Client: The target is a bacterial nuclear transport factor 2 family protein: MNTNENNNALVIAKAYFEAMANKDIEKLMTLVSDKVTTTSPLGNLEGRESFQNFAEGFARMINKLTLITAFGDNKEAVIVYHSNTIPVPDATVAEYIVVEDNKISSVQVIYDGTPFAAYAATQSKH

The starting antibody Fv, numbered sequentially along each chain: VH: QVQLLESGGKLVKPGGSLRLSCAASGFKIDNQYMIWIRQAPGKGLEWISYISKRGTKIIYADSLMGRFTISRDNAKNSLYLQMNSLRTEDTAVYYCARDLLDLKKDKDDDEEFAHWGQGTLVTVSS VL: DIVMTQSPLSLPVTPGEPASISCRSSQSFSGEIGELAFEWYLQKPGQSPQLLIYLLSVRASGVPDRFSGSGSGTDFTLKISRVEAEDAGVYYCMQLWATRFTFGGGTKVEIK

Backbone model:
């Protein structure tokens, strides 16, 4: 009996986090469906191409991601991690992940966008 | 020390074909997105093509109209540009460069940031 | 099609004086992450281009702190607080947008 199949979304979500933390966007793309939807404080994205472009942009900013916790079952998971990026060295991010047919079908990225807005305002000054 | 060296540039007639090579030393390209850029004599920089670490994502500038093909051989630590149906406006110095996607702030800066090669001249003239 | 327009095209500068180079994109980039995918390059006479600034404002390795980048929306600026002789060359801005790398037309900085 293979009990690992009871937490399929949790396993996929952890693999998703590891791929992003290692900036391995090509491996990350093996985990998402063709029709993946993404929501975040920055807006909504549809499809693999938009998701890949977003992930590549985020990877350019990452100094280090550190997993805090992950929970999930066969259908959905939540990862929570510390994000150290160039614009915002100290942020906590949650991602709600839904899995269909062994692929991520939706991702909701949840974080406080206020520090990113403050960073942009300081970069606009001469 | 990190170095990129382009080769294969020469004089070709319009309609001809040419393959450029870019050899990397001091780092492995298998962990790097790679880029071709060109500069026509007396003109500015023009991006040509972009290839992901394992070649699963390849993008070309629209102006090339499908005439150029980027490829990589990670085992040989080399990047290539196959140019077909050459035109006089393709006359340029061709540079390869590595992308900054994998940025690590805590490592030796000389090894972690974009480096451009010295360029190889392609002349298309009848 | 995104166009990056630099100004001025030519900038003669006295050593020790400040310099400022402007780059304007034809489209406003949505979100702060999109604006951060912005770089400045210097091409010295007879050399290949070298990276000065990435992610809008981060200096590349070995770039002196007299160089600074800023901007938002469609307007971006490179400043040199005190120009030195080795700063002569052509400066290019570059924006990464939707997998396209778009360069500005260049600004030639000449030391008087």
């Amino acid at each position: 009996m293979n009990t690992n199949e009871n937490n399929n979304a949790l396993v996929i979500a952890k693999a998703y986090f590891e791929a992003m933390a290692n900036k391995d966007i090509e491996k990350l793309m093996t985990l998402v469906s063709d029709k993946v939807t993404t929501t975040s404080p920055l807006g909504n994205l549809e499809g693999r191409e938009s998701f890949q472009n977003f992930a590549e942009g985020f990877a350019r900013m990452i100094n280090k991601l550190t997993l805090i916790t992950a929970f999930g079952d066969n259908k959905e998971a939540v990862i929570v991690y510390h994000s150290n990026t160039i614009p915002v060295p100290d942020a906590t991010v949650a991602e709600y992940i839904v899995v269909e047919d062994n692929k991520i079908s939706s991702v909701q990225v949840i974080y406080d966008g206020t520090p990113f807005a403050a960073y942009a305002a300081t970069q606009s000054k001469h | 020390q990190v170095q990129l060296l382009e080769s294969g540039g020469k004089l070709v007639k319009p309609g001809g074909s040419l393959r450029l090579s870019c050899a990397a030393s001091g780092f492995k390209i298998d962990n790097q997105y790679m880029i071709w850029i060109r500069q026509a004599p007396g003109k500015g920089l023009e991006w040509i093509s972009y290839i992901s670490k394992r070649g699963t994502k390849i993008i070309y500038a629209d102006s090339l109209m499908g005439r150029f093909t980027i490829s990589r051989d990670n085992a040989k630590n080399s990047l290539y540009l196959q140019m077909n149906s050459l035109r006089t406006e393709d006359t340029a110095v061709y540079y390869c460069a590595r992308d900054l996607l994998d940025l690590k702030k805590d490592k030796d800066d000389d090894e972690e940031f974009a480096h451009w090669g010295q360029g190889t001249l392609v002349t298309v003239s009848s | 099609d995104i166009v990056m327009t630099q100004s001025p095209l030519s900038l003669p500068v006295t050593p020790g004086e400040p310099a400022s180079i402007s780059c304007r994109s034809s489209q406003s980039f949505s979100g702060e992450i999109g604006e951060l995918a912005f770089e400045w390059y210097l091409q010295k006479p007879g050399q290949s281009p070298q990276l000065l600034i990435y992610l809008l404002s981060v200096r590349a390795s070995g770039v002196p702190d007299r160089f600074s980048g800023s901007g938002s929306g469609t307007d971006f600026t490179l400043k040199i607080s005190r120009v030195e002789a080795e700063d002569a060359g052509v400066y290019y801005c570059m924006q990464l947008w939707a997998t396209r790398f778009t360069f500005g037309g260049g600004t030639k900085v000449e030391i008087k």

Consultant: All structures and binding effects here are a model's predictions, not measurements.

Client: Heavy-chain Ser52 hydrogen-bonds to target Glu26, light-chain Leu56 rests against target Gln123, and light-chain Thr99 grazes target Asn53. True or false: heavy-chain Ser52Gly with light-chain Leu56Tyr and Thr99Ile would cost some binding.

Consultant: True; the predicted loss is large. Tyr56 keeps the Gln123 contact and Ile99 meets target Glu56, but Gly52 has no hydroxyl for Glu26, and heavy-chain Tyr33 loses Glu56. Poorer pairing of these glutamates may explain it.

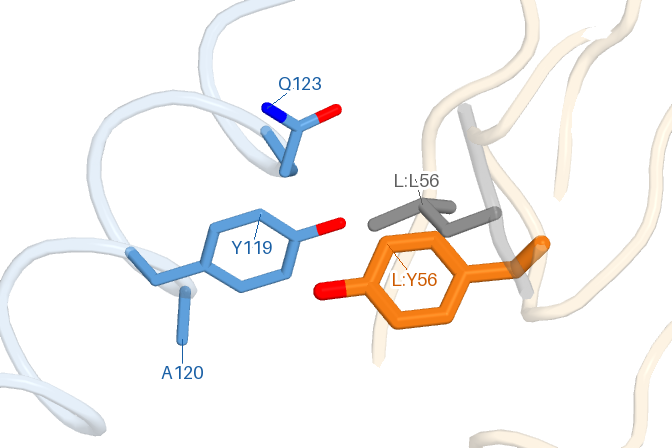
Light-chain Leu56Tyr near target Tyr119, Ala120 and Gln123, with the old side chain gray, the new orange and the target blue. Each close-up shows one of several predicted models, with close polar atoms joined by dashes; the description keeps to bonds found in a majority of the models.

Client: Light-chain Leu55 sits against target Arg60, Met61 and Ile86. After light-chain Leu55Thr and heavy-chain Ser52Arg, how well does the antibody bind?

Consultant: Probably far less well, with no reliable placement predicted. Arginine may be too bulky for serine's spot beside Glu26, and threonine offers less hydrophobic surface than leucine.

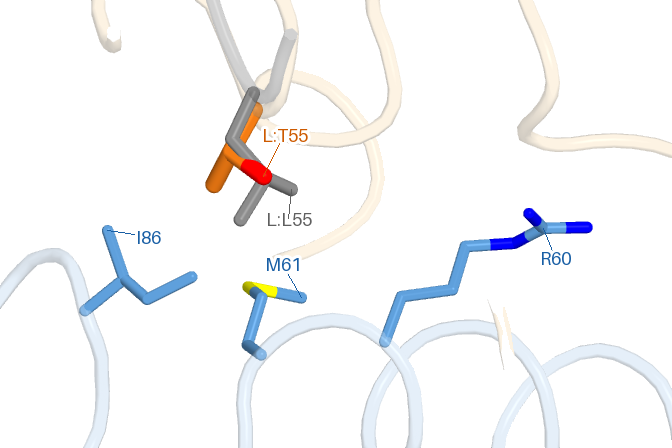
Light-chain Leu55Thr beside target Arg60, Met61 and Ile86.

Client: Heavy-chain Asp99 forms a salt bridge with target Arg60. Do heavy-chain Asp99Ser and Ser52Asn improve or worsen binding?

Consultant: They worsen predicted binding sharply, leaving the docking uncertain. Ser99 lacks the charge for Arg60, and Asn52 may not reproduce serine's short hydrogen bond geometry.

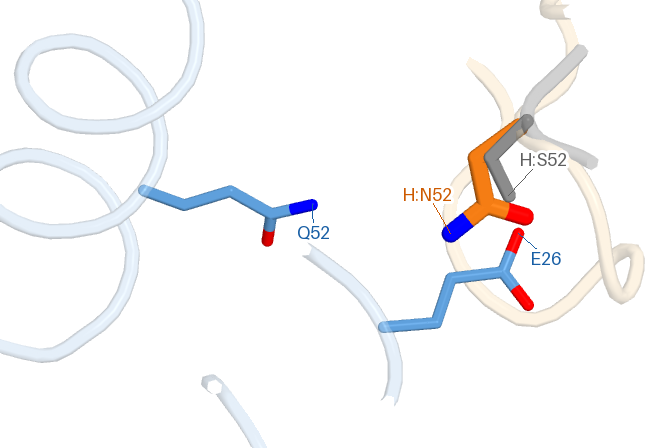
Heavy-chain Ser52Asn beside target Glu26 and Gln52.

Client: Heavy-chain Arg54 pairs with target Asp24 and contacts Glu26. Heavy-chain Lys57 pairs with target Glu56 and contacts Gln52 and Asn53. In the model, do heavy-chain Arg54Tyr and Lys57His with light-chain Leu55Tyr tighten or loosen the complex?

Consultant: They loosen the modelled complex greatly, and no trustworthy arrangement emerges. Removing two positive charges from an acidic patch is a plausible cause.

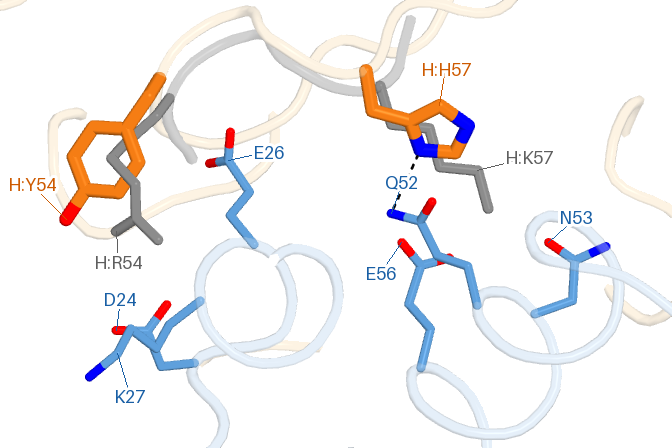
Heavy-chain Lys57His and Arg54Tyr near target Asp24, Glu26, Asn53 and Glu56.

Client: Heavy-chain Tyr50 hydrogen-bonds to target Glu56. True or false: heavy-chain Tyr50Phe and Arg54Ser would cost binding.

Consultant: True; predicted binding falls steeply, without a dependable structure. Phenylalanine lacks the hydroxyl for Glu56 and serine the charge for Asp24, so either could contribute.

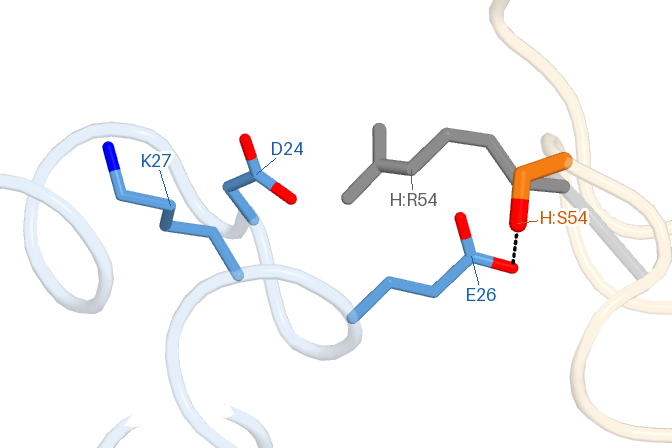
Heavy-chain Arg54Ser beside target Asp24, Glu26 and Lys27.

Client: Heavy-chain Leu101 lies against target Glu56, Ala59 and Arg60, and light-chain Ile33 against target Leu42 and Met61. How does binding look after heavy-chain Leu101Ser with light-chain Ile33Val and Thr99Ser?

Consultant: Probably about the same, so the baseline stays. Ser101 only brushes the target, Val33 meets target Gly57, and Ser99 hydrogen-bonds to Glu56, perhaps offsetting the lost packing.

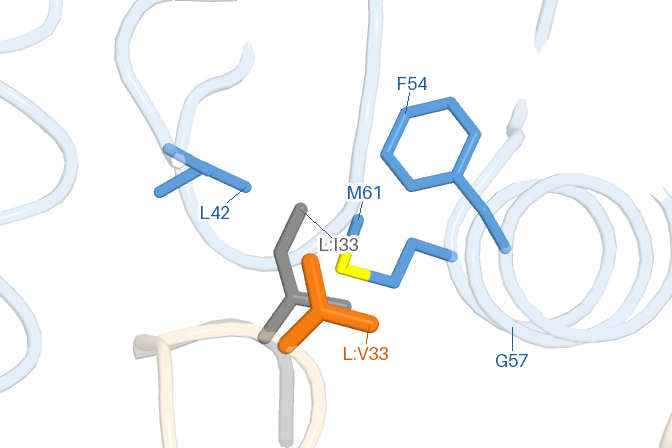
Light-chain Ile33Val among target Leu42, Phe54, Gly57 and Met61.

Client: Heavy-chain Tyr33 hydrogen-bonds to target Glu56, and heavy-chain Thr56 to target Glu26. Can you tell me whether heavy-chain Tyr33Phe, Arg54Ala and Thr56Val improve or worsen binding?

Consultant: They worsen it greatly in the prediction, which finds no convincing fit. Two hydroxyls and a positive charge disappear, probably leaving the target's carboxylates short of partners.

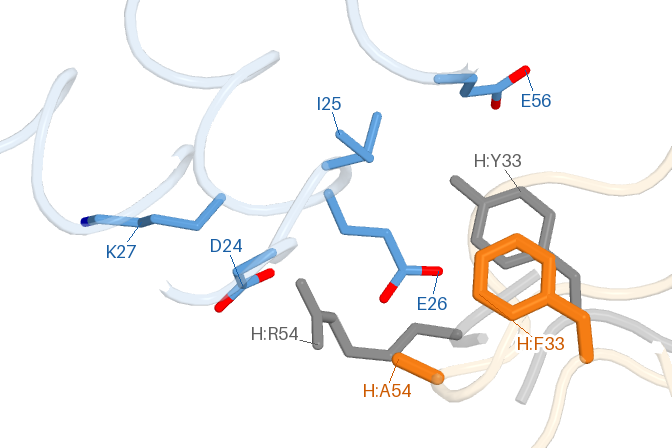
Heavy-chain Arg54Ala and Tyr33Phe near target Asp24, Glu26 and Glu56.

Client: Light-chain Val58 only skims target Ile86. Does light-chain Val58Ile with heavy-chain Arg54Ser tighten or loosen the modelled complex?

Consultant: It loosens it greatly, leaving the placement unresolved. Val58Ile is a mild, peripheral change, so suspicion falls on losing Arg54's salt bridge to Asp24, though that change is not isolated.

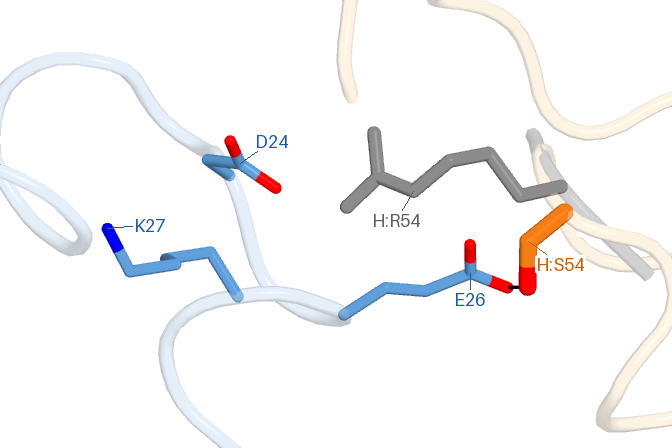
Heavy-chain Arg54Ser with target Asp24, Glu26 and Lys27.

Client: True or false: heavy-chain Tyr33Phe and Leu101Asn with light-chain Leu56Gly, at positions touching target Glu56, Arg60 and Gln123, would cost binding.

Consultant: True; the expected loss is large and the binding mode unclear. Since an earlier candidate tolerates serine at heavy-chain 101, losing Tyr33's hydroxyl or Leu56's side chain may matter more.

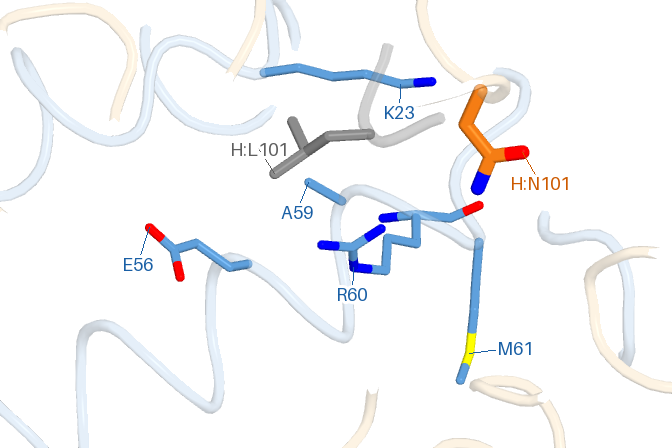
Heavy-chain Leu101Asn, overlaid on the baseline's pose, near target Glu56, Ala59 and Arg60.

Client: Light-chain Ile33 and Leu55 both touch target Met61. After light-chain Ile33Phe and Leu55Tyr with heavy-chain Arg54Asn, how well does it bind?

Consultant: Probably much less well; the model cannot settle on a complex. The rings may crowd Met61, and Asp24 again loses its charged partner.

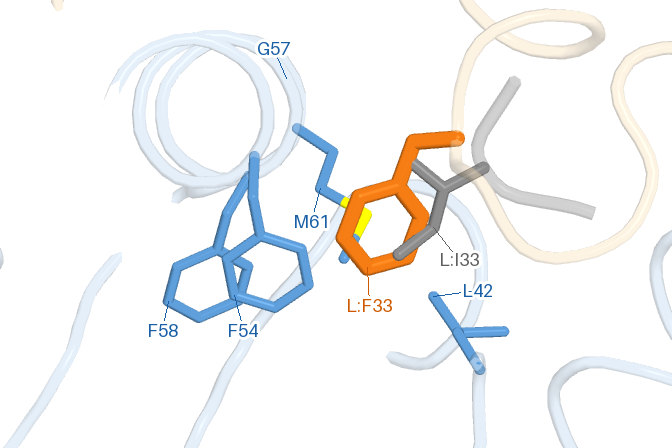
Light-chain Ile33Phe among target Leu42, Phe54, Phe58 and Met61.

Client: Light-chain Gly31 makes no lasting contact, while light-chain Leu36 touches target Met61, Pro87 and Tyr119. Do Gly31Arg and Leu36Ile improve or worsen binding?

Consultant: Neither; the prediction looks neutral, and the baseline stands. Arg31 merely grazes target Leu42 and Ala117. Ile36 loses Pro87 but keeps Met61 and Tyr119, suggesting that a similar hydrophobic side chain suffices.

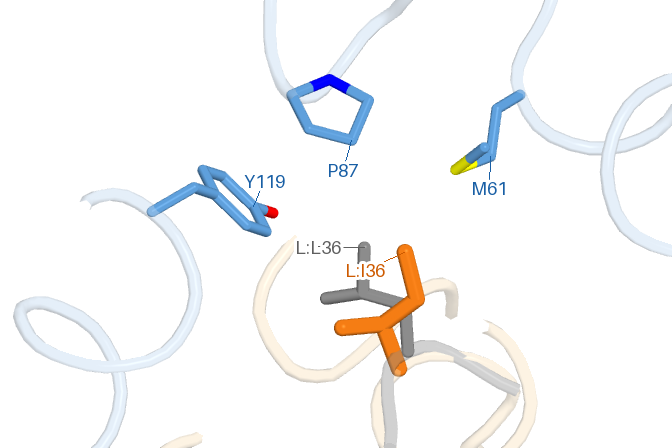
Light-chain Leu36Ile beside target Met61, Pro87 and Tyr119.

Client: Heavy-chain Lys53 hydrogen-bonds to target Lys23's backbone and to Glu26, heavy-chain Lys57 pairs with target Glu56, and light-chain Ser30 has no stable contact. In the model, do heavy-chain Lys53Pro and Lys57Arg with light-chain Ser30Pro tighten or loosen the complex?

Consultant: They tighten the modelled complex, and this candidate becomes the baseline. Arg57 bridges target Glu49 as well as Glu56, heavy-chain Arg54 adds a salt bridge to Glu26, and heavy-chain Leu103 reaches Asp24. Pro53 scarcely meets Glu26 and Pro30 stays clear. Broader charge pairing and stiffer loops could both help.

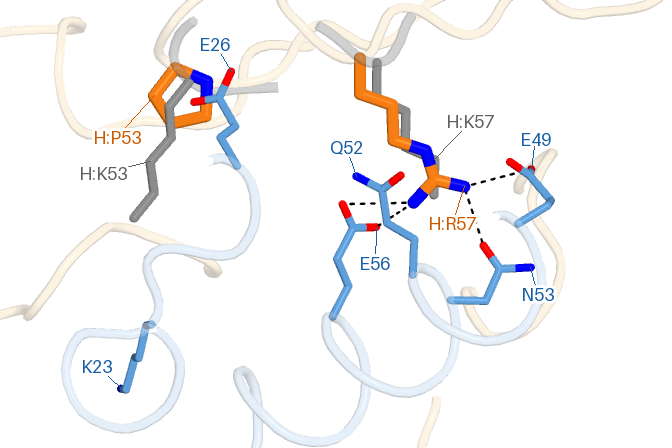
Heavy-chain Lys57Arg and Lys53Pro near target Lys23, Glu26, Glu49 and Glu56.

Client: Light-chain Phe101 lightly touches target Arg60. True or false: light-chain Phe101Arg with heavy-chain Pro53Leu, beside target Glu26, would cost this baseline some binding.

Consultant: True; predicted binding drops, so neither is kept. Leu53's backbone hydrogen-bonds to Glu26, but Arg101 brings positive charge near Arg60, and the heavy chain loses packing against target Asp24, Glu56 and Ala59. Repulsion is a likely contributor.

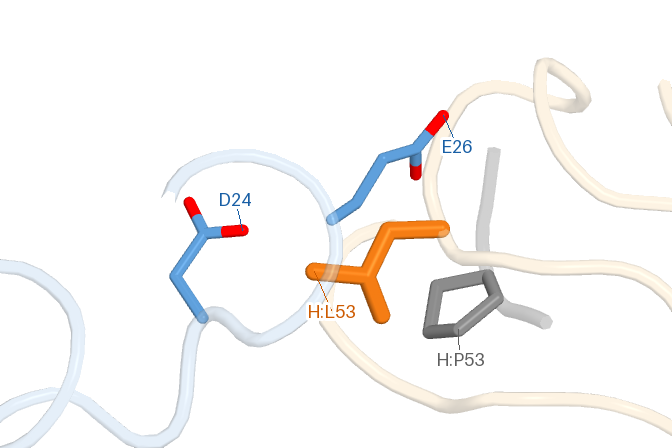
Heavy-chain Pro53Leu beside target Asp24 and Glu26.

Client: Light-chain Glu32 lies against target Phe116, Ala117 and Ala120, while light-chain Ala37 has no persistent contact. After Glu32Ile and Ala37Gln, how well does it bind?

Consultant: Probably better, and both changes are kept. Ile32 retains only Ala120, while Gln37 hydrogen-bonds to target Gly57's backbone. Light-chain Pro30 and Trp97 gain target Phe54 and light-chain Ile33 gains Phe58, although light-chain Ser57 loses its bond to Tyr119. Removing a charge from nonpolar surroundings and adding a backbone anchor may seat the loop better.

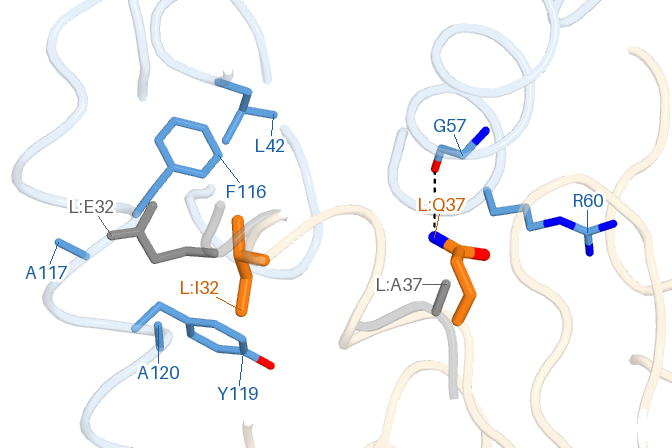
Light-chain Glu32Ile and Ala37Gln near target Gly57, Phe116, Ala117 and Ala120.

Client: Which design is best overall?

Consultant: That one, predicted to bind far better than the start. It carries heavy-chain Lys53Pro and Lys57Arg with light-chain Ser30Pro, Glu32Ile and Ala37Gln: VH: QVQLLESGGKLVKPGGSLRLSCAASGFKIDNQYMIWIRQAPGKGLEWISYISPRGTRIIYADSLMGRFTISRDNAKNSLYLQMNSLRTEDTAVYYCARDLLDLKKDKDDDEEFAHWGQGTLVTVSS VL: DIVMTQSPLSLPVTPGEPASISCRSSQSFPGIIGELQFEWYLQKPGQSPQLLIYLLSVRASGVPDRFSGSGSGTDFTLKISRVEAEDAGVYYCMQLWATRFTFGGGTKVEIK

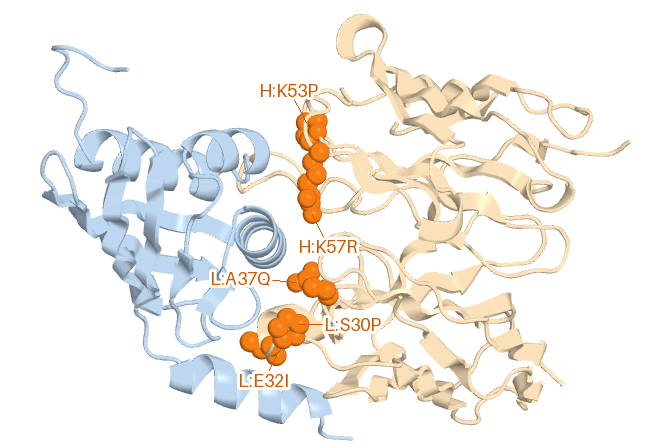
The final complex, target pale blue and antibody pale orange, with changed side chains as orange spheres.

Client: What does this target want from a binder?

Consultant: The predictions favor hydroxyls and positive charges facing its acidic residues: heavy-chain Ser52 and Thr56 for Glu26, Arg54 for Asp24 and Glu26, and Arg57 for Glu56. Target Arg60 suits an opposite charge, supplied by heavy-chain Asp99.

On the light chain, they favor medium-sized hydrophobic side chains at 32, 33, 36 and 55, covering the surface around target Phe54, Met61, Ile86, Tyr119 and Ala120, with Gln37 bonding to Gly57's backbone. Prolines at heavy-chain 53 and light-chain 30 also fit.

They argue against replacing heavy-chain Ser52 or Arg54, removing the heavy-chain Tyr33 or Tyr50 hydroxyls, putting rings at light-chain 33 or 55, and placing positive charge near target Arg60. Because every candidate combines changes, each individual preference remains an inference.